# Mutating an antibody Fv against a bacterial UPF0033 domain-containing protein

Target sequence: MVEVDVRGLSCPIPVVKTKKAMEQNPGQTLAVLTDNETSRENVSRLAENWGYQVQVEKVAGGYRLLLTPNKS

Starting Fv, numbered sequentially along each chain: VH: QVQLEQSGAEVKKPGSSVKVSCKASGPSSLSHHVSWVRQAPGQGLEWMGRILPVRDVRNYAQKFQGRVTFTADKSTATSYMELRSLKSEDTAVYYCARDVYHLVGFILDVWGLGTTVTVSS VL: DIVMTQSPLSLPVIPGEPASISCRSSQSLSNSAGFNYLDWYLQKPGQSPQLLIYLASYRASGVPDRFSGSGSGTDFTLTISRVEAEDVGVYYCLQTFNVKSYTFGGGTKLEIK

The predicted pose of the binder on its target:
Amino acid sequence: MVEVDVRGLSCPIPVVKTKKAMEQNPGQTLAVLTDNETSRENVSRLAENWGYQVQVEKVAGGYRLLLTPNKS
Amino acid sequence: QVQLEQSGAEVKKPGSSVKVSCKASGPSSLSHHVSWVRQAPGQGLEWMGRILPVRDVRNYAQKFQGRVTFTADKSTATSYMELRSLKSEDTAVYYCARDVYHLVGFILDVWGLGTTVTVSS
Amino acid sequence: DIVMTQSPLSLPVIPGEPASISCRSSQSLSNSAGFNYLDWYLQKPGQSPQLLIYLASYRASGVPDRFSGSGSGTDFTLTISRVEAEDVGVYYCLQTFNVKSYTFGGGTKLEIK
């Protein structure tokens, strides 16, 4: 499982890093660590539109997003 | 610089189908969405849907659900829009557009020149 | 679907004068972070549409400074500070808030008096 830590980063960097990780790790599940609602929402929007299912877990200090590739 | 090359004009009879192609020229792998937009004579722009070829994700506007199919061939960097059961109201210019994720949203930043489809009896 | 309503339908302008085009949506286009998913396109006579403004207020590459976008939520405005002859054409707003169902406004035709 690929982990992407975008905590402490400002828009649009969390989305840019997540998109890069998706491109570099095709077909793999990603875990994205976020620390605010904006990053959670924007990363979720990207992932859903890129054919991933998004599971959001509230954790200490933010959110852990599990991005699972849809069957293609 | 990316350019989108569309197939030539088509004249079709009602009840038939049309398949329009959109080939990306330059360094493109169809790693972005392709949106399809049509414009009837003297009318405004109408979004038909989009496809993300690398992930095989498709979205169809409700009006066209069941009548339109988007496909793509990554080896030729070409996407296709097929519209079935044509009616005279489907006479329009059909555009493809590169639909890219920029900052935090999608934009249609590069457009093809359009393909005229005429449906007449 | 999100309904987009443009006004005016036609806008005759004297060159050098300002112009304003309105776009209203049937529901908010703002997300919780304050981004507004409203874009503006220009279709010059005989041409394909071209992007002018995205996310309500960001100018696309190569678009002159006389074009600006403003507004939020359901009310948006495209402003041309000084209209030039090359600005004639039809202006469309587009919402991409609902990525499964983009919708265009009906268009505003800008023409020279």

All structures and binding outcomes here are computational predictions, and none comes from an assay.

## Heavy S31T, heavy V54I and light V99Y

After heavy S31T, heavy V54I and light V99Y, the binder is predicted to bind tighter. In CDR-H1, threonine only grazes target W50, as serine did. In CDR-H2, isoleucine just reaches W50, whereas valine had no lasting contact. In CDR-L3, tyrosine replaces valine against target N49, which heavy H33 now also leans on.

Each side chain grows and may fill space beside this target helix, but none can be credited alone. All three are carried forward.

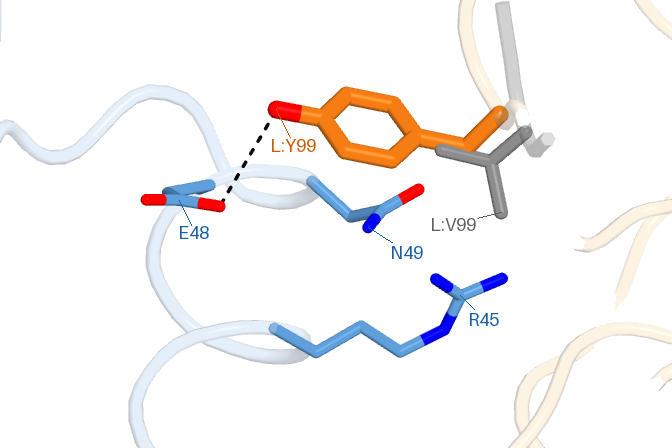
Light V99Y near target R45, E48 and N49, with the old side chain gray, the new one orange and target residues blue. These views use one predicted model apiece and draw its polar contacts as dashes; a bond that most other predictions lack is treated as absent in the text.

## Light F97T

Once light F97T is made, the modelled interaction is undermined. This CDR-L3 residue hydrogen-bonds to target R45 through its backbone, and threonine keeps that bond. The contacts therefore leave the loss unexplained, though the ring may help shape the loop. F97 stays.

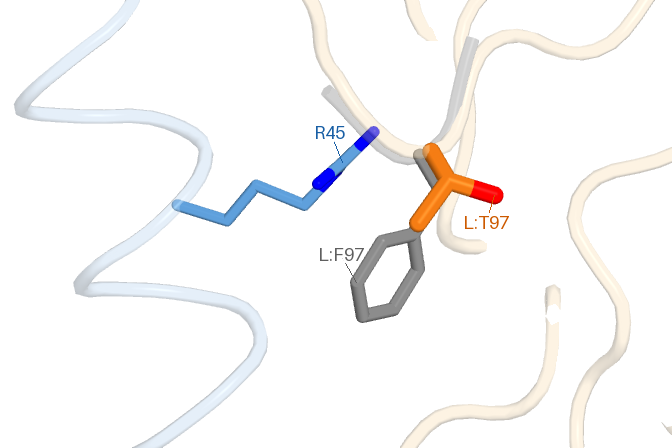
Light F97T beside target R45.

## Heavy L52V

Heavy L52V against the best design so far gives a large predicted advantage to the existing design. The CDR-H2 leucine rests against target W50, and with valine no reliable binding arrangement emerges. Valine is shorter and branches nearer the backbone, so it may fail to reach the indole ring. L52 is retained.

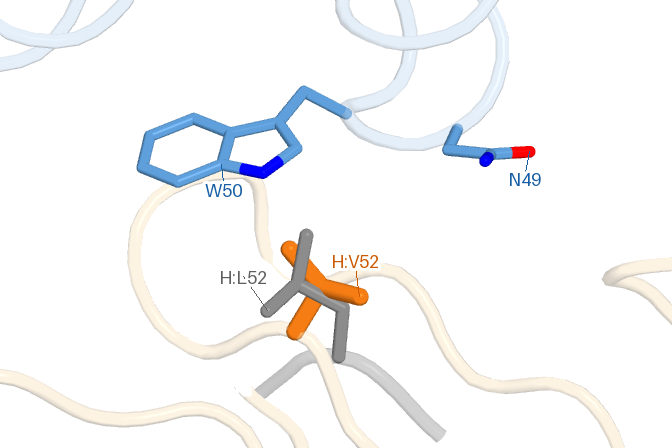
Heavy L52V near target N49 and W50.

## Light Y37P

Versus the best design so far, the light Y37P mutant is expected to be a much weaker binder. The CDR-L1 tyrosine lies against target R45, while the proline mutant cannot be placed on the target with confidence. An aromatic ring offers arginine a broad, flat surface. Proline removes that surface and may also distort the loop, so Y37 stays.

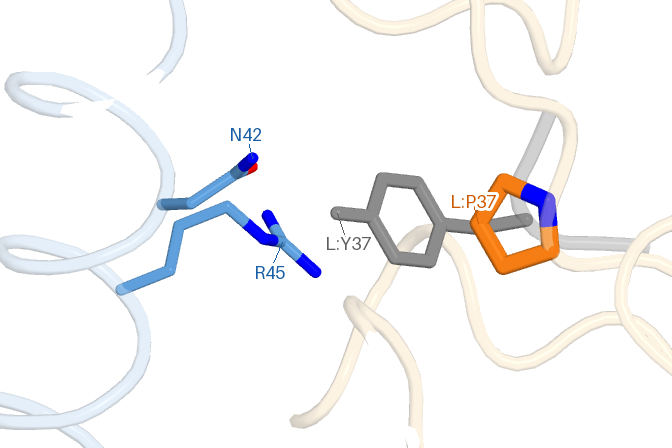
Light Y37P near target N42 and R45.

## Light S32A

Light S32A is predicted to bind more strongly than the best design so far. The CDR-L1 serine hydrogen-bonds to target E41 through both backbone and side chain, whereas alanine simply nestles against it. Light A33 now touches E41 too, and light Y99 reaches target E48, although heavy H33 no longer leans on N49.

Hydrogen bonds to an exposed glutamate compete with water, so a snug fit may be worth more here. The mutation is kept.

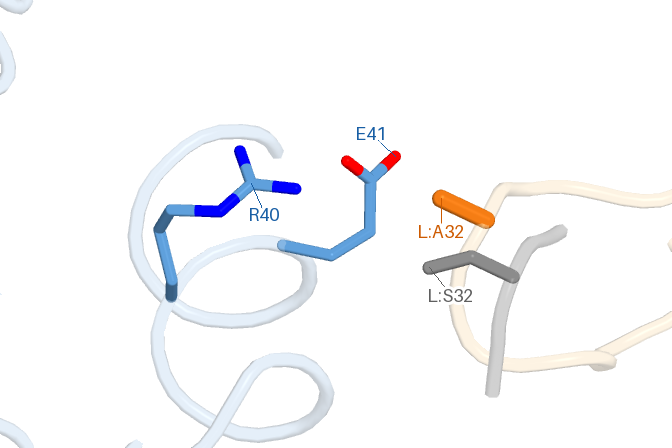
Light S32A near target R40 and E41.

## Heavy Y101Q, light Y37K and light F97T

After heavy Y101Q, light Y37K and light F97T, predicted binding is far looser. Heavy Y101 in CDR-H3 had covered target V15, K19 and L46, while light Y37 and F97 engaged R45. The Fv now sits differently, and none of the replacements holds a lasting contact.

Glutamine may suit the largely nonpolar patch poorly, and lysine may repel R45. F97T is already unfavorable alone, but the blame cannot be apportioned. The mutant is dropped.

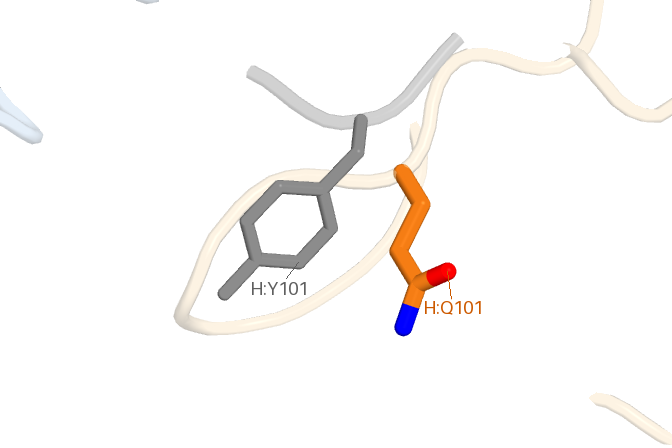
Heavy Y101Q, with the old binder laid onto the new pose and no target residue close enough to draw.

## Light F97D

Once light F97D is made, the computed interaction is weakened. The backbone bond to target R45 survives, but aspartate forms no salt bridge with it. Elsewhere, light A32 and A33 gain backbone hydrogen bonds to target E41, and A33 loses its packing there.

As with threonine, the result suggests that the phenyl ring contributes something its direct contacts do not reveal. F97 remains.

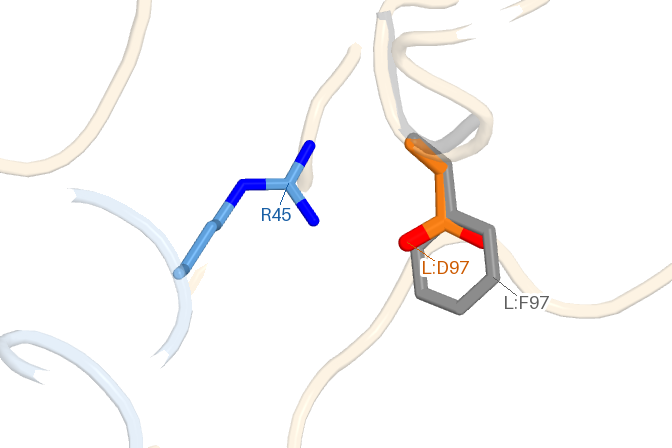
Light F97D beside target R45.

## Heavy F106L

Heavy F106L against the best design so far is roughly a tie in predicted binding. The CDR-H3 phenylalanine touches target N49 and W50, and leucine keeps only N49. Other heavy-chain residues surround W50, which may make this contact dispensable. With no clear gain, F106 stays.

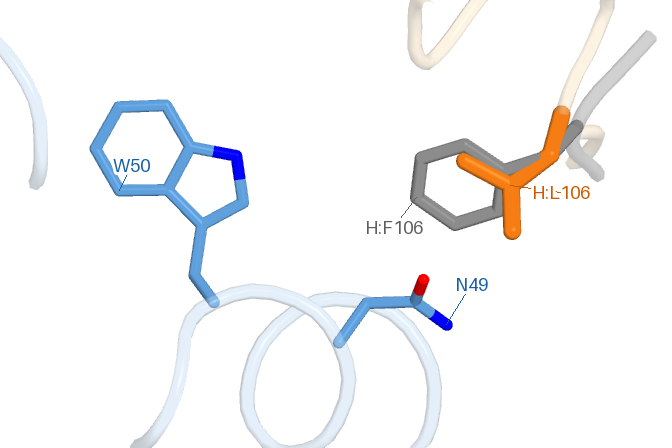
Heavy F106L near target N49 and W50.

## Light Y37E

Versus the best design so far, the light Y37E mutant is predicted to be a far weaker binder. Glutamate trades the ring's contact with target R45 for a salt bridge. Heavy H33 gains packing with target N49, and heavy Y101 shifts from K19 toward W50. Heavy I54 loses W50, and heavy L103 loses target P12.

Charge pairing apparently cannot replace the ring, which may help seat the whole Fv. Y37 is retained.

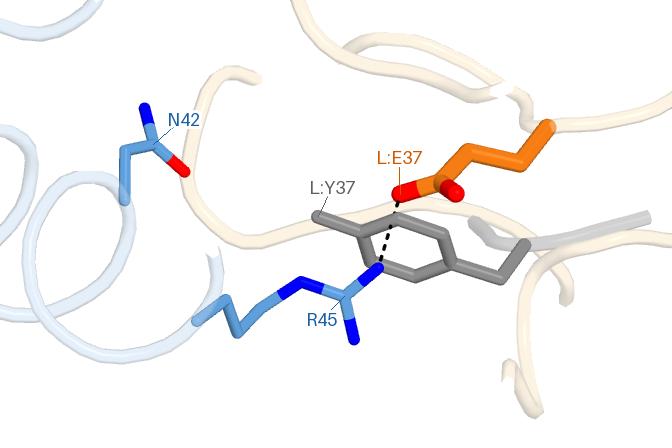
Light Y37E near target N42 and R45.

## Heavy Y101F

Heavy Y101F comes out stronger than the best design so far in computed binding. Phenylalanine covers the same target residues as tyrosine: V15, K19 and L46. The contacts do not explain the gain, but shedding a hydroxyl plausibly suits a patch made of aliphatic side chains and a lysine's hydrocarbon stem. The mutation is carried forward.

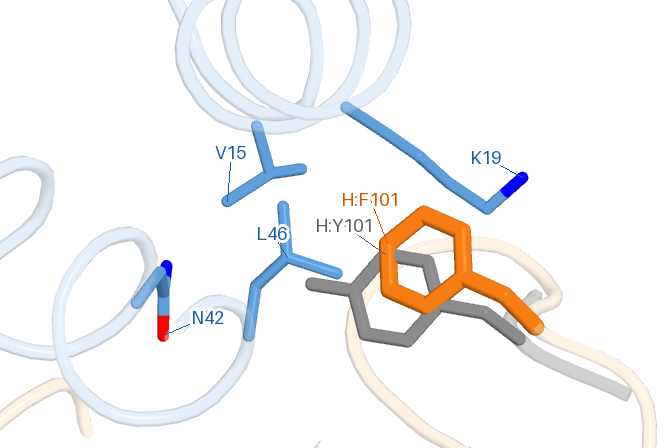
Heavy Y101F among target V15, K19, N42 and L46.

## Heavy R55E

After heavy R55E, the binder is expected to bind much more loosely. The CDR-H2 arginine lies along target W50 and hydrogen-bonds to the backbone of W50 and G51, where a helix ends. With glutamate, the complex has no dependable predicted structure.

A helix's C-terminal end exposes carbonyl oxygens, which favor a positive hydrogen-bond donor and would likely repel a carboxylate. R55 stays.

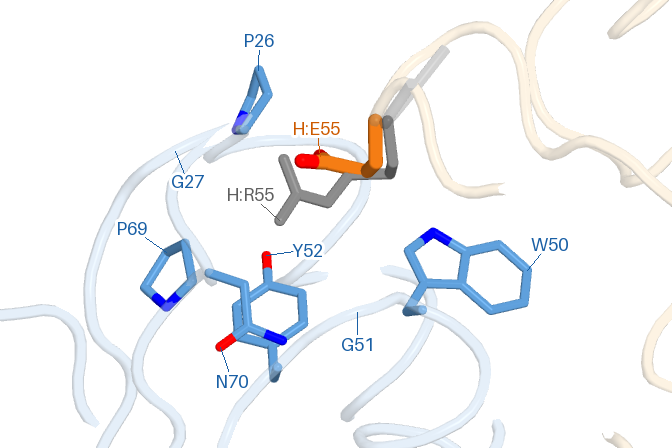
Heavy R55E near target W50, G51, Y52 and N70.

## Light Y37R

Once light Y37R is made, the predicted interaction is severely undermined. The tyrosine's contact with target R45 gives way to an uncertain placement of the Fv. Like charges may repel, but glutamate and proline also fare badly, so loss of the aromatic ring is the likelier common cause. Y37 remains.

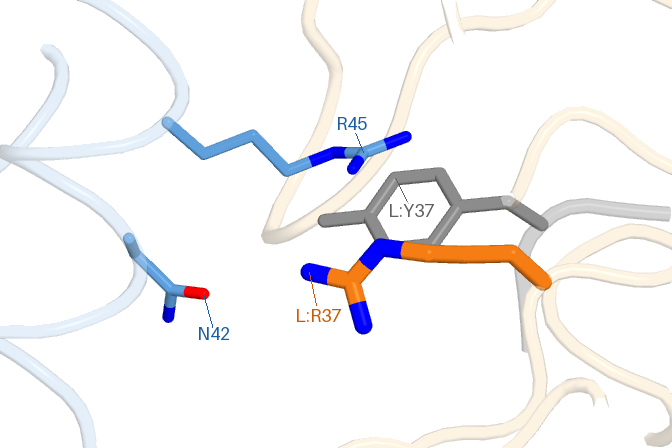
Light Y37R near target N42 and R45.

## Heavy R55L

Heavy R55L against the best design so far gives the existing design a large advantage in modelled binding. Leucine fits against target P26, W50 and Y52 but cannot make arginine's hydrogen bonds to the target backbone. Heavy V57 reaches target G51 and light Y37 hydrogen-bonds to R45, while heavy H33 loses W50.

As with glutamate, the missing donor is a plausible cause, and added nonpolar contact does not compensate. R55 is retained.

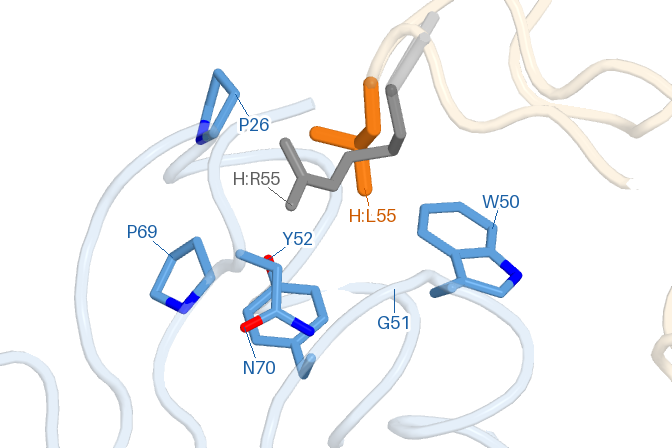
Heavy R55L near target P26, W50, G51 and Y52.

## Heavy F101L

Versus the best design so far, the heavy F101L mutant is predicted to be the stronger binder. Leucine keeps the contacts with target V15, K19 and L46. Heavy F106 now reaches L46 as well, and heavy R55 meets target Y52.

The smaller, more flexible side chain may let its neighbors settle closer. This patch seems to reward nonpolar fit without needing a ring. The mutation is kept.

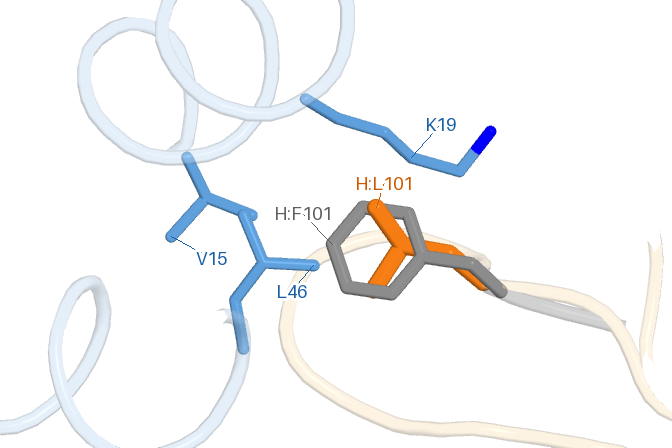
Heavy F101L against target V15, K19 and L46.

## Heavy R50N, heavy R55K and light N31R

Heavy R50N, heavy R55K and light N31R together give far weaker predicted binding than the best design so far. In CDR-H2, asparagine loses the hydrogen bond from heavy R50 to target N49. Lysine still touches target W50 and Y52, but exchanges arginine's bonds to the backbone of W50, G51 and N70 for a bond to Y52. In CDR-L1, the new arginine keeps asparagine's contact with target E41 but brings like charge close to R45.

Heavy L101 also loses target L46, heavy H33 shifts its packing from W50 to N49, and light A32 and A33 form backbone bonds to E41. Any of the mutations could contribute to the loss, and none is kept.

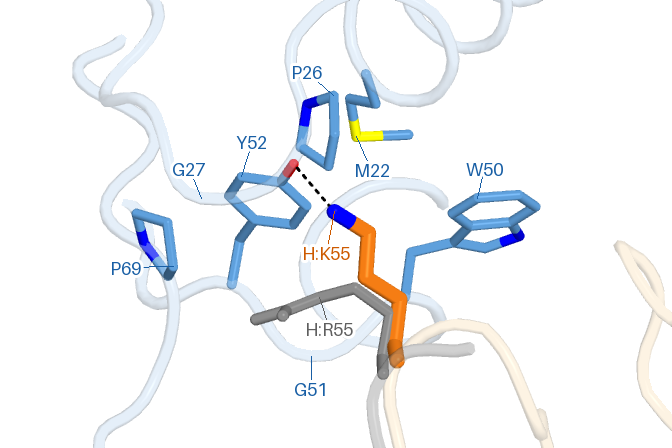
Heavy R55K near target W50, G51 and Y52.

## The resulting design

The best design overall carries heavy S31T, V54I and Y101L with light S32A and V99Y. It is predicted to bind far better than the starting Fv, with a confidently modelled interface.

Final sequence: VH: QVQLEQSGAEVKKPGSSVKVSCKASGPSSLTHHVSWVRQAPGQGLEWMGRILPIRDVRNYAQKFQGRVTFTADKSTATSYMELRSLKSEDTAVYYCARDVLHLVGFILDVWGLGTTVTVSS VL: DIVMTQSPLSLPVIPGEPASISCRSSQSLSNAAGFNYLDWYLQKPGQSPQLLIYLASYRASGVPDRFSGSGSGTDFTLTISRVEAEDVGVYYCLQTFNYKSYTFGGGTKLEIK

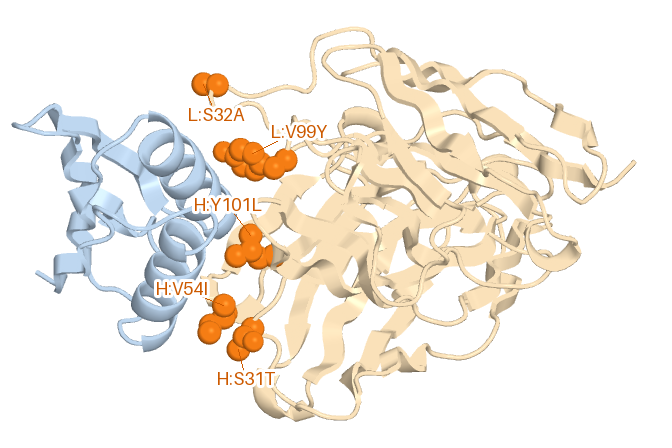
The final complex, with the target pale blue, the binder pale orange and side chains that differ from the start as orange spheres.

## What this target wants

Around target N49 and W50, the predictions favor leucine at heavy 52 against the indole and arginine at heavy 55 to bond with the backbone at the helix end. Heavy H33 and R50 supply hydrogen bonds to N49, though neither is varied alone. Heavy 106 tolerates phenylalanine or leucine. Tyrosine at light 99 is favored alongside heavy T31 and I54, with their separate shares unknown.

At target R45, the predictions favor tyrosine at light 37 and phenylalanine at light 97, with backbone bonds from light 96 and 97. The patch of V15, K19 and L46 prefers a nonpolar residue at heavy 101, with leucine ahead of phenylalanine and then tyrosine. Beside target E41, alanine at light 32 is preferred to serine.

The predictions argue against shortening heavy L52, replacing the hydrogen-bond donors of heavy R55, or exchanging the light-chain rings near R45 for charged or small side chains, even when a salt bridge results.